# Mutating a minibinder against a bacterial nucleotidyl transferase domain

The binder covered a largely hydrophobic surface, formed by exposed helical side chains and a neighbouring strand and loop, with charged residues along its edge. This surface belonged to the target, a bacterial polymerase nucleotidyl transferase domain-containing protein.

Target sequence: MSVSQIKTKIKKQELFLKSEFRVKKIGVFGSYSRNEQKKRSDIDILVEFSEEPGLFKFLALEEFLSQILNAKVDLVMKSALKPHIGKMILKEVNYI

Starting binder, a helical design of 72 residues: QESFLEKLLREYRASGGDINVVADDLLPKMNRHLEKLKRYGWSPEEIAEIAKAQAEEALGLLAEVQEQAAQQ

The predicted pose of the binder on its target:
């Protein structure tokens, strides 16, 4: 699955992501954004919320994305990143 | 689409009202999240505090599942 296909699938869910999960910004980083992914690579997704969820709503979003992408998603909240690692991820993130 | 609470209620009812089945579904998810934080540079002390808060949130969710199931 290409990064373009991932973006298309997530974009189709834009209204649901905003209304159900309060997603403000969402993007792909890691191996998929660098075009270095292997067939079974996890899909690294960076998310920002207009209203931050509790743990289990966050995990529900991760599972939802895994289902629509038919792949394991590693969901990361921007506000939970330490500054040094956050700067690295932000340089490569491909926002949807 | 089914909400996360609706999914847990369905699981609870399918088990014959066994809250431990629901708890056993949540615990691996909580543990994977804590390991993720470790990968992103969180200290053992910070993770311990987050784990405590997550355990409190999990207990509240389990109580909500039982309360909602009892309203039927």

All structures and effects described here were computed, and none was measured. Each trial placed one binder mutation on the baseline, the best design up to that point.

## Trial 1: Glu46 to Gln

Changing Glu46 to Gln in the binder's third helix gave a predicted loss. The glutamate had formed a salt bridge with target Lys82, which the neutral amide only grazed, and binder Trp42 also stopped packing on that lysine. The charge probably helped hold Lys82 in place.

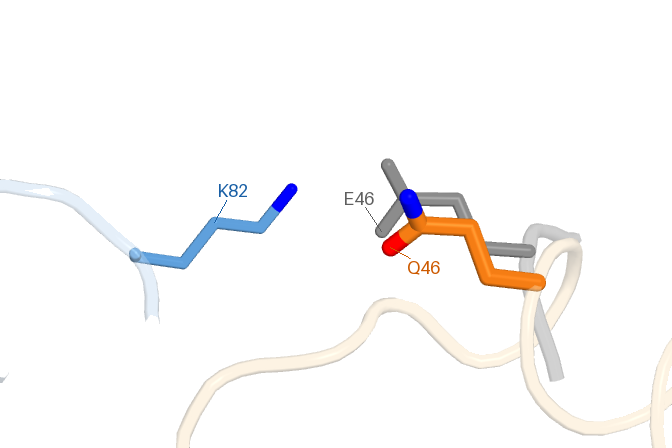
Glu46 to Gln beside target Lys82, with the old side chain in gray, the new one in orange and target residues in blue. Dashes in these pictures mark polar contacts in a single prediction; the discussion ignores those that don't recur across predictions.

## Trial 2: Gln1 to Tyr

Computed binding went up with Gln1 to Tyr, at the binder's N-terminus. Glutamine had rested on target Phe16 and Phe64; tyrosine kept both and reached Glu20 and Phe21. An aromatic ring plausibly suited this cluster of phenylalanines better than an amide. Tyr1 joined the baseline.

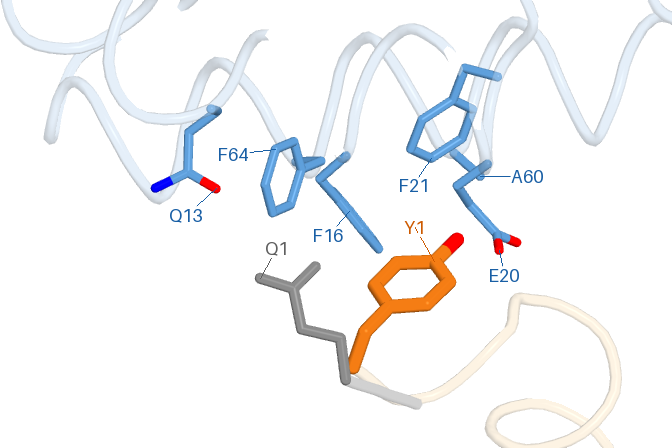
Gln1 to Tyr among target Phe16, Glu20, Phe21 and Phe64.

## Trial 3: Tyr40 to Trp

Tyr40 to Trp, in the second helix, produced a predicted loss. Tryptophan retained tyrosine's packing on target Val76, Leu81 and Ile89, added Phe29 and Ile85, and made a backbone-to-backbone hydrogen bond with Lys82. The wider contact did not explain the result, though the larger ring may have fitted awkwardly in this baseline.

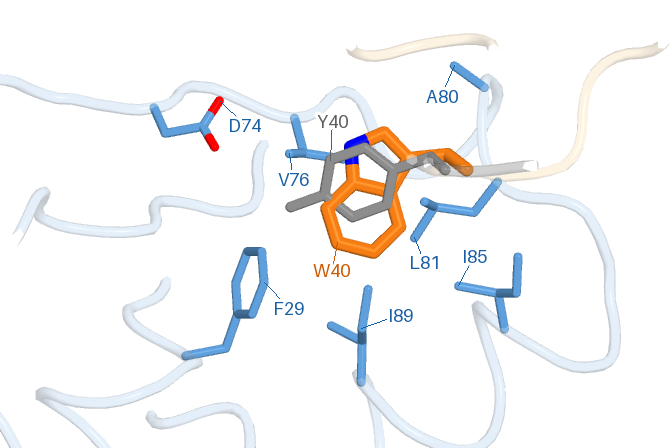
Tyr40 to Trp with target Phe29, Val76, Leu81, Ile85 and Ile89.

## Trial 4: Gln54 to Lys

Replacing Gln54 with Lys in the third helix lowered computed binding. Both side chains packed on target Leu55. Binder Met30 moved from target Phe56 to Leu55, and binder Tyr40 gained a backbone hydrogen bond with target Lys82. A charge may have been less welcome than a neutral amide beside the leucine.

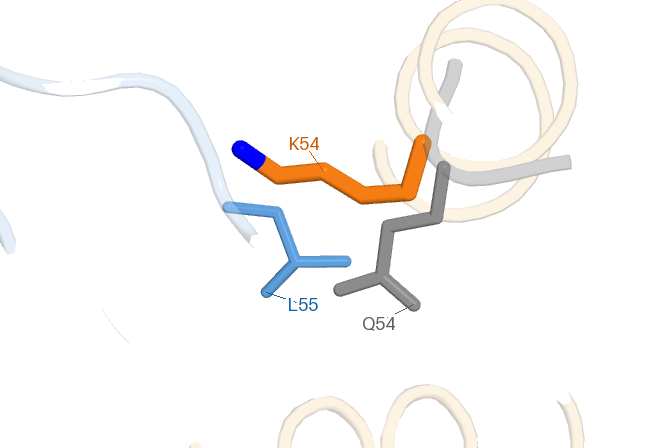
Gln54 to Lys next to target Leu55.

## Trial 5: Leu26 to Phe

A predicted loss followed Leu26 to Phe in the second helix. Either residue packed on target Phe56, while binder Lys29 gained a salt bridge with target Glu63 and binder Met30 gained contact with target Leu55. These additions left the loss unexplained; the ring was possibly too bulky for the space around Phe56.

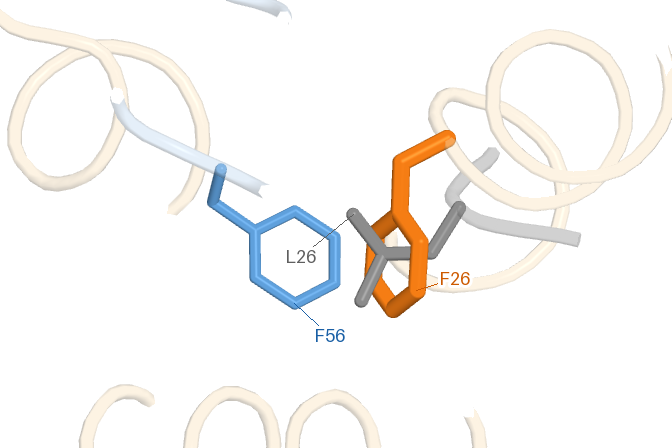
Leu26 to Phe against target Phe56.

## Trial 6: Leu61 to Ile

With Leu61 changed to Ile in the third helix, computed binding went down. Contact with target Phe56 survived here but was lost at binder Met30, while binder Phe4 picked up target Leu59 and binder Tyr40 made the backbone bond to Lys82. Branching closer to the backbone may have disturbed the fit around Phe56.

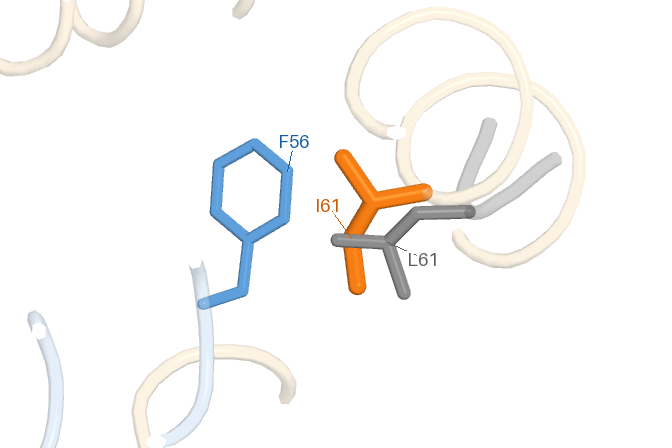
Leu61 to Ile against target Phe56.

## Trial 7: Glu46 to Ser

Glu46 to Ser came out as a predicted loss. The short, uncharged serine gave up the salt bridge with target Lys82 and made no lasting contact in its place. Together with the glutamine result, this suggested that position 46 needed a negative charge within reach of the lysine.

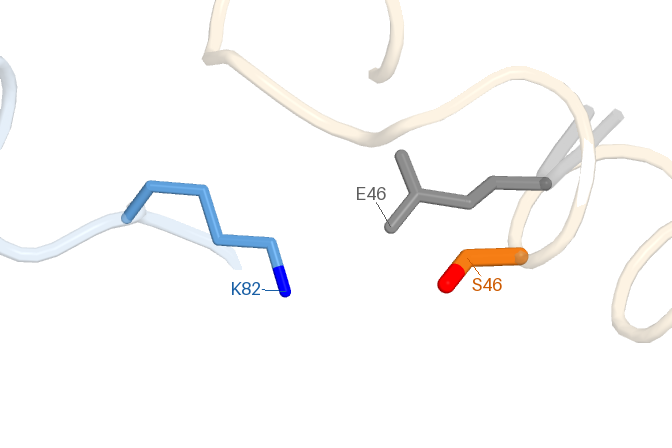
Glu46 to Ser near target Lys82.

## Trial 8: Arg32 to Lys

Arg32 to Lys, in the second helix, left computed binding about level. Arginine had no consistent partner on the target, and lysine lay near the similarly charged target Lys72. Any repulsion apparently mattered little, and the baseline kept Arg32.

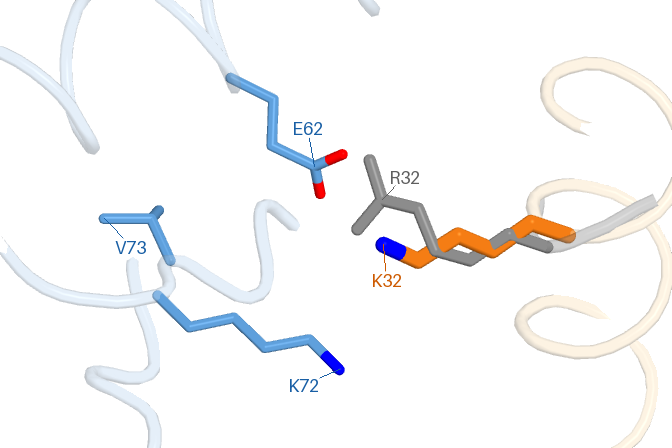
Arg32 to Lys near target Glu62, Lys72 and Val73.

## Trial 9: Tyr1 to Phe

Computed binding fell when Tyr1 became Phe. The ring still lay against target Phe16, Glu20 and Phe21, but no longer met Phe64. Since the two residues differ only by a hydroxyl, that group probably extended or positioned the side chain so that it spanned the whole patch.

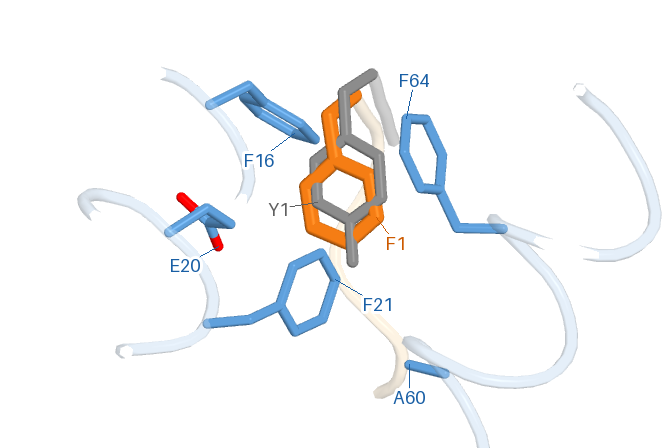
Tyr1 to Phe among target Phe16, Glu20, Phe21 and Phe64.

## Trial 10: Phe4 to Met

Phe4 to Met, in the first helix, brought a predicted gain. Phenylalanine had packed on target Phe56 and Ala60, which methionine only brushed, and a salt bridge from binder Lys7 to target Glu63 disappeared. The contacts did not account for the gain, although a flexible side chain might have eased crowding. Met4 was carried forward.

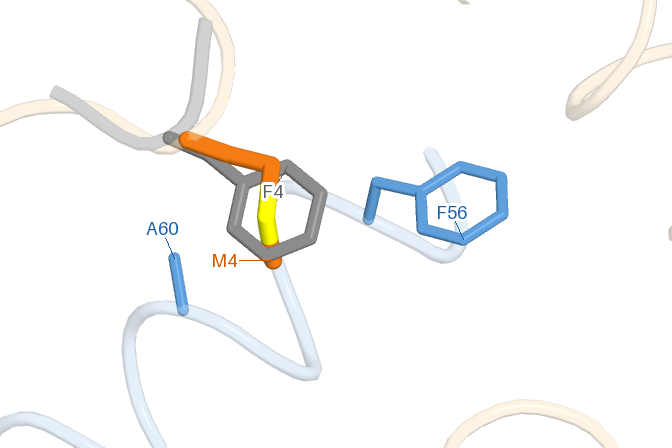
Phe4 to Met beside target Phe56 and Ala60.

## Trial 11: Tyr40 to Trp

On the baseline containing Met4, Tyr40 to Trp gave a predicted loss. Tryptophan kept target Val76 and Leu81 and added Ala80 and the backbone bond to Lys82. It gave up tyrosine's hydrogen bond to target Asp74 and its packing on Ile89, and the new contacts apparently did not compensate.

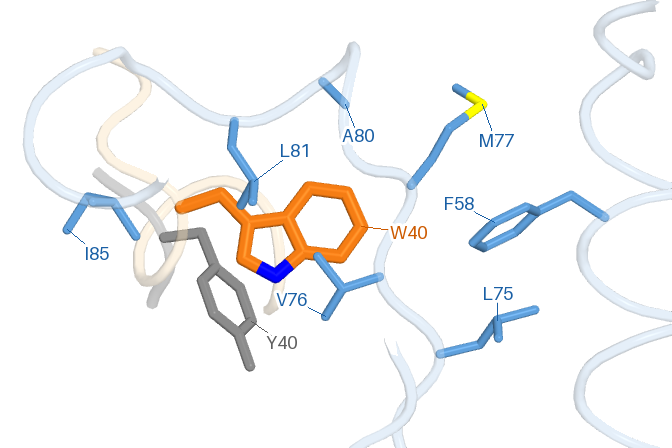
Tyr40 to Trp with target Val76, Ala80 and Leu81.

## Trial 12: Gln54 to Pro

Gln54 to Pro sent computed binding down. Proline still packed on target Leu55, now joined by binder Met30, and binder Gly41 gained a backbone hydrogen bond to target Lys82. Proline lacks the backbone NH that a helix relies on, so distortion of the third helix was a likely cost.

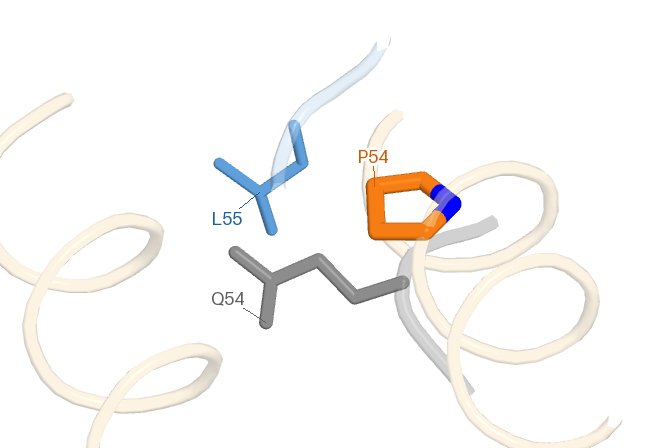
Gln54 to Pro next to target Leu55.

## Trial 13: Ala55 to Val

There was no appreciable predicted change from Ala55 to Val in the binder's third helix. Neither residue held a contact with the target, so the added hydrophobic bulk presumably had nothing there to cover. Ala55 stayed.

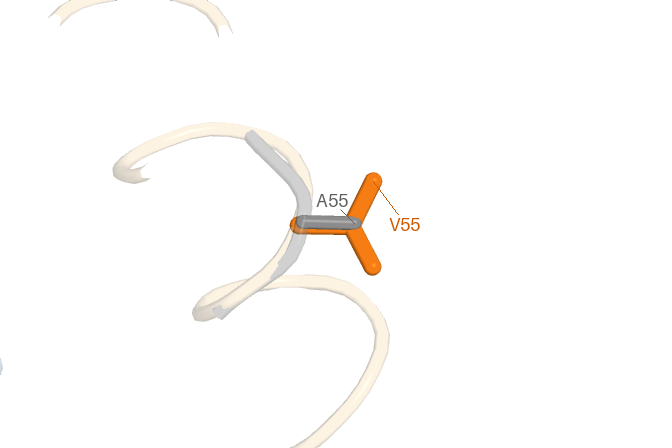
Ala55 to Val, with no target residue near enough to be drawn.

## Trial 14: Trp42 to Pro

Mutating Trp42 to Pro, in the loop between the second and third helices, caused a predicted loss. Tryptophan had hydrogen-bonded to the backbone of target Ala80 and packed on Ala80 and Lys82; proline, which cannot donate such a bond, scarcely reached either. Elsewhere, binder Met4 settled on target Phe56 and binder Tyr40 made the backbone bond to Lys82, apparently without offsetting this.

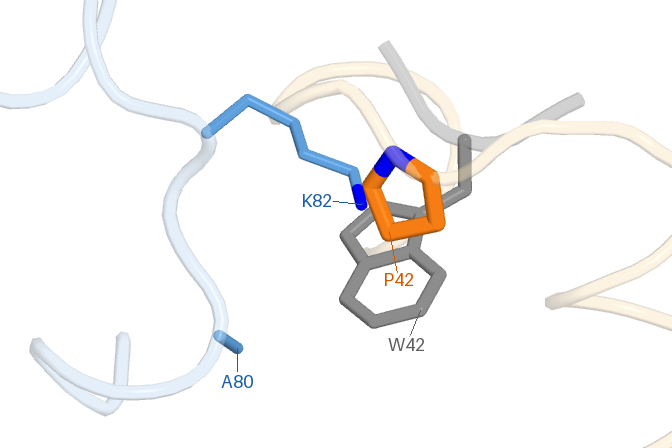
Trp42 to Pro beside target Ala80 and Lys82.

## Trial 15: Ile50 to Ala

Computed binding rose with Ile50 to Ala in the third helix. Neither side chain had a persistent target contact, so the effect was presumably indirect. Alanine favors helices, and its small size may have let neighbouring binder residues settle differently. Ala50 entered the baseline.

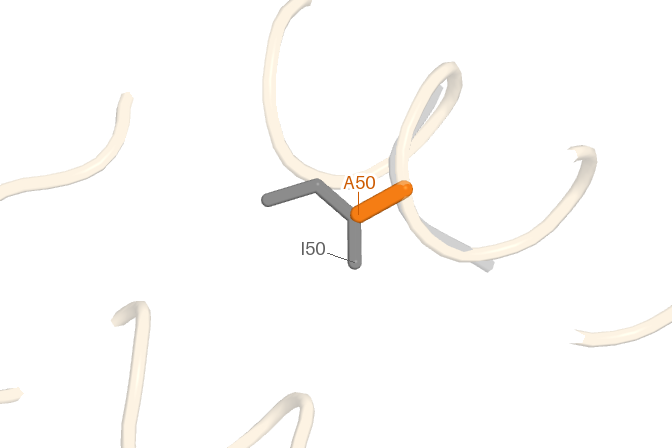
Ile50 to Ala, with no target residue within drawing range.

## Trial 16: Trp42 to Tyr

Trp42 to Tyr made little difference to computed binding. Tyrosine preserved the hydrogen bond to the backbone of target Ala80 and packed on Lys82 instead of Ala80, while binder Tyr40 gained target Ile85. Set beside proline, this suggested that either aromatic hydrogen-bond donor could serve. Trp42 was retained.

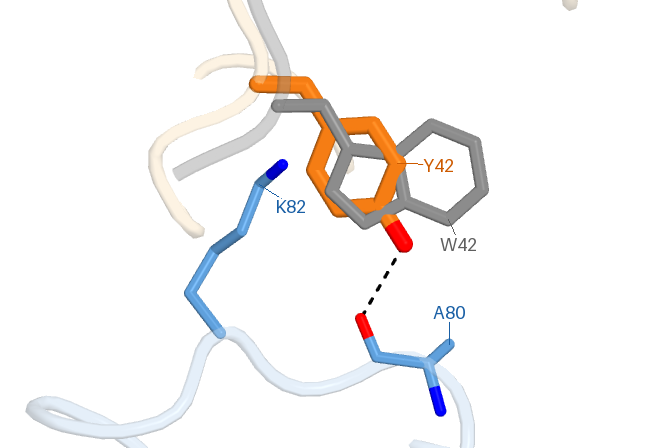
Trp42 to Tyr beside target Ala80 and Lys82.

## Trial 17: Arg39 to Asn

Arg39 to Asn, in the second helix, was roughly neutral for computed binding. The salt bridge with target Asp74 vanished, and asparagine only skimmed Ile85. Binder Tyr40 gained packing on target Ala80 and the backbone bond to Lys82. Either these made up the difference or the bridge contributed little. Arg39 remained.

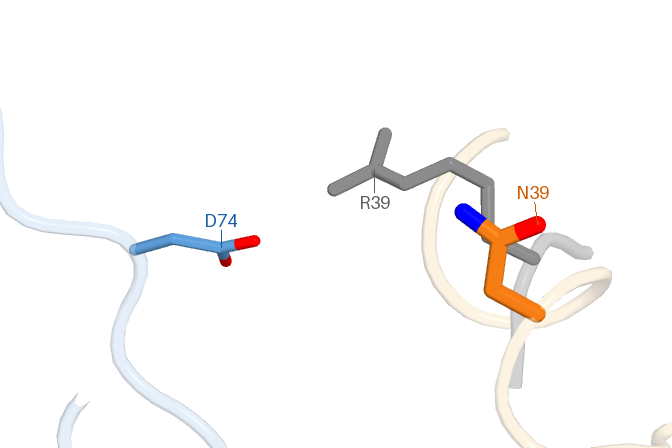
Arg39 to Asn near target Asp74.

## Trial 18: Tyr40 to Trp

On the baseline containing Ala50, Tyr40 to Trp yielded a predicted gain. Tyrosine's hydrogen bond to target Asp74 was lost, as was binder Trp42's packing on target Ala80. The new ring covered target Phe58, Val76, Met77, Ala80 and Leu81, and the backbone bond to Lys82 formed.

Packing on Phe58 and Met77 had been absent in trials 3 and 11. Only Ile50 to Ala separated this sequence from that of trial 11, so the smaller residue may have allowed tryptophan to seat better. Trp40 was kept.

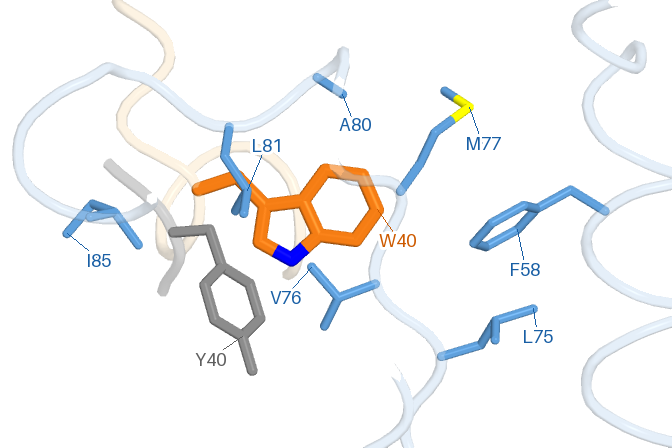
Tyr40 to Trp with target Phe58, Val76, Met77, Ala80 and Leu81.

## The final design

The best design carried Gln1 to Tyr, Phe4 to Met, Tyr40 to Trp and Ile50 to Ala. Its predicted gain over the start was large, and its interface was modelled with confidence.

Final binder: YESMLEKLLREYRASGGDINVVADDLLPKMNRHLEKLKRWGWSPEEIAEAAKAQAEEALGLLAEVQEQAAQQ

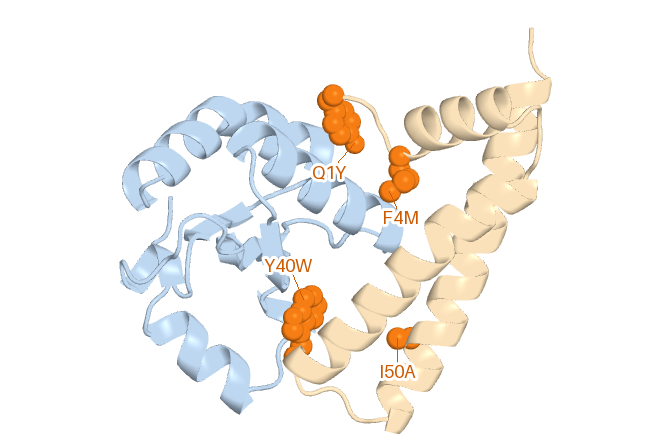
The final complex, with the target in pale blue, the binder in pale orange and side chains differing from the start as orange spheres.

## What this target wants from a binder

The predictions favored close packing around target Leu55, Phe56 and Phe58. Binder Leu26, Met30, Ala58 and Leu61 surrounded Phe56, His33 lay on Leu55 and Phe58, and a neutral Gln54 covered Leu55. Binder Glu57 hydrogen-bonded to the backbone of target Leu55 and Phe56, while binder Lys36 paired with target Glu62 and Asp74 and bonded to the Leu75 backbone, though neither position was varied.

Around this centre, the predictions preferred tyrosine at binder position 1 for the phenylalanine cluster, methionine over phenylalanine at 4, an aromatic donor at 42 for the target Ala80 backbone, and glutamate at 46 for target Lys82. Tryptophan at 40 was favored only alongside alanine at 50.

They argued against neutralizing Glu46, putting proline at 42 or 54 or lysine at 54, and replacing Leu26 with phenylalanine or Leu61 with isoleucine. Extra contacts alone did not ensure a predicted gain, and a mutation's effect could reverse after a change elsewhere in the binder.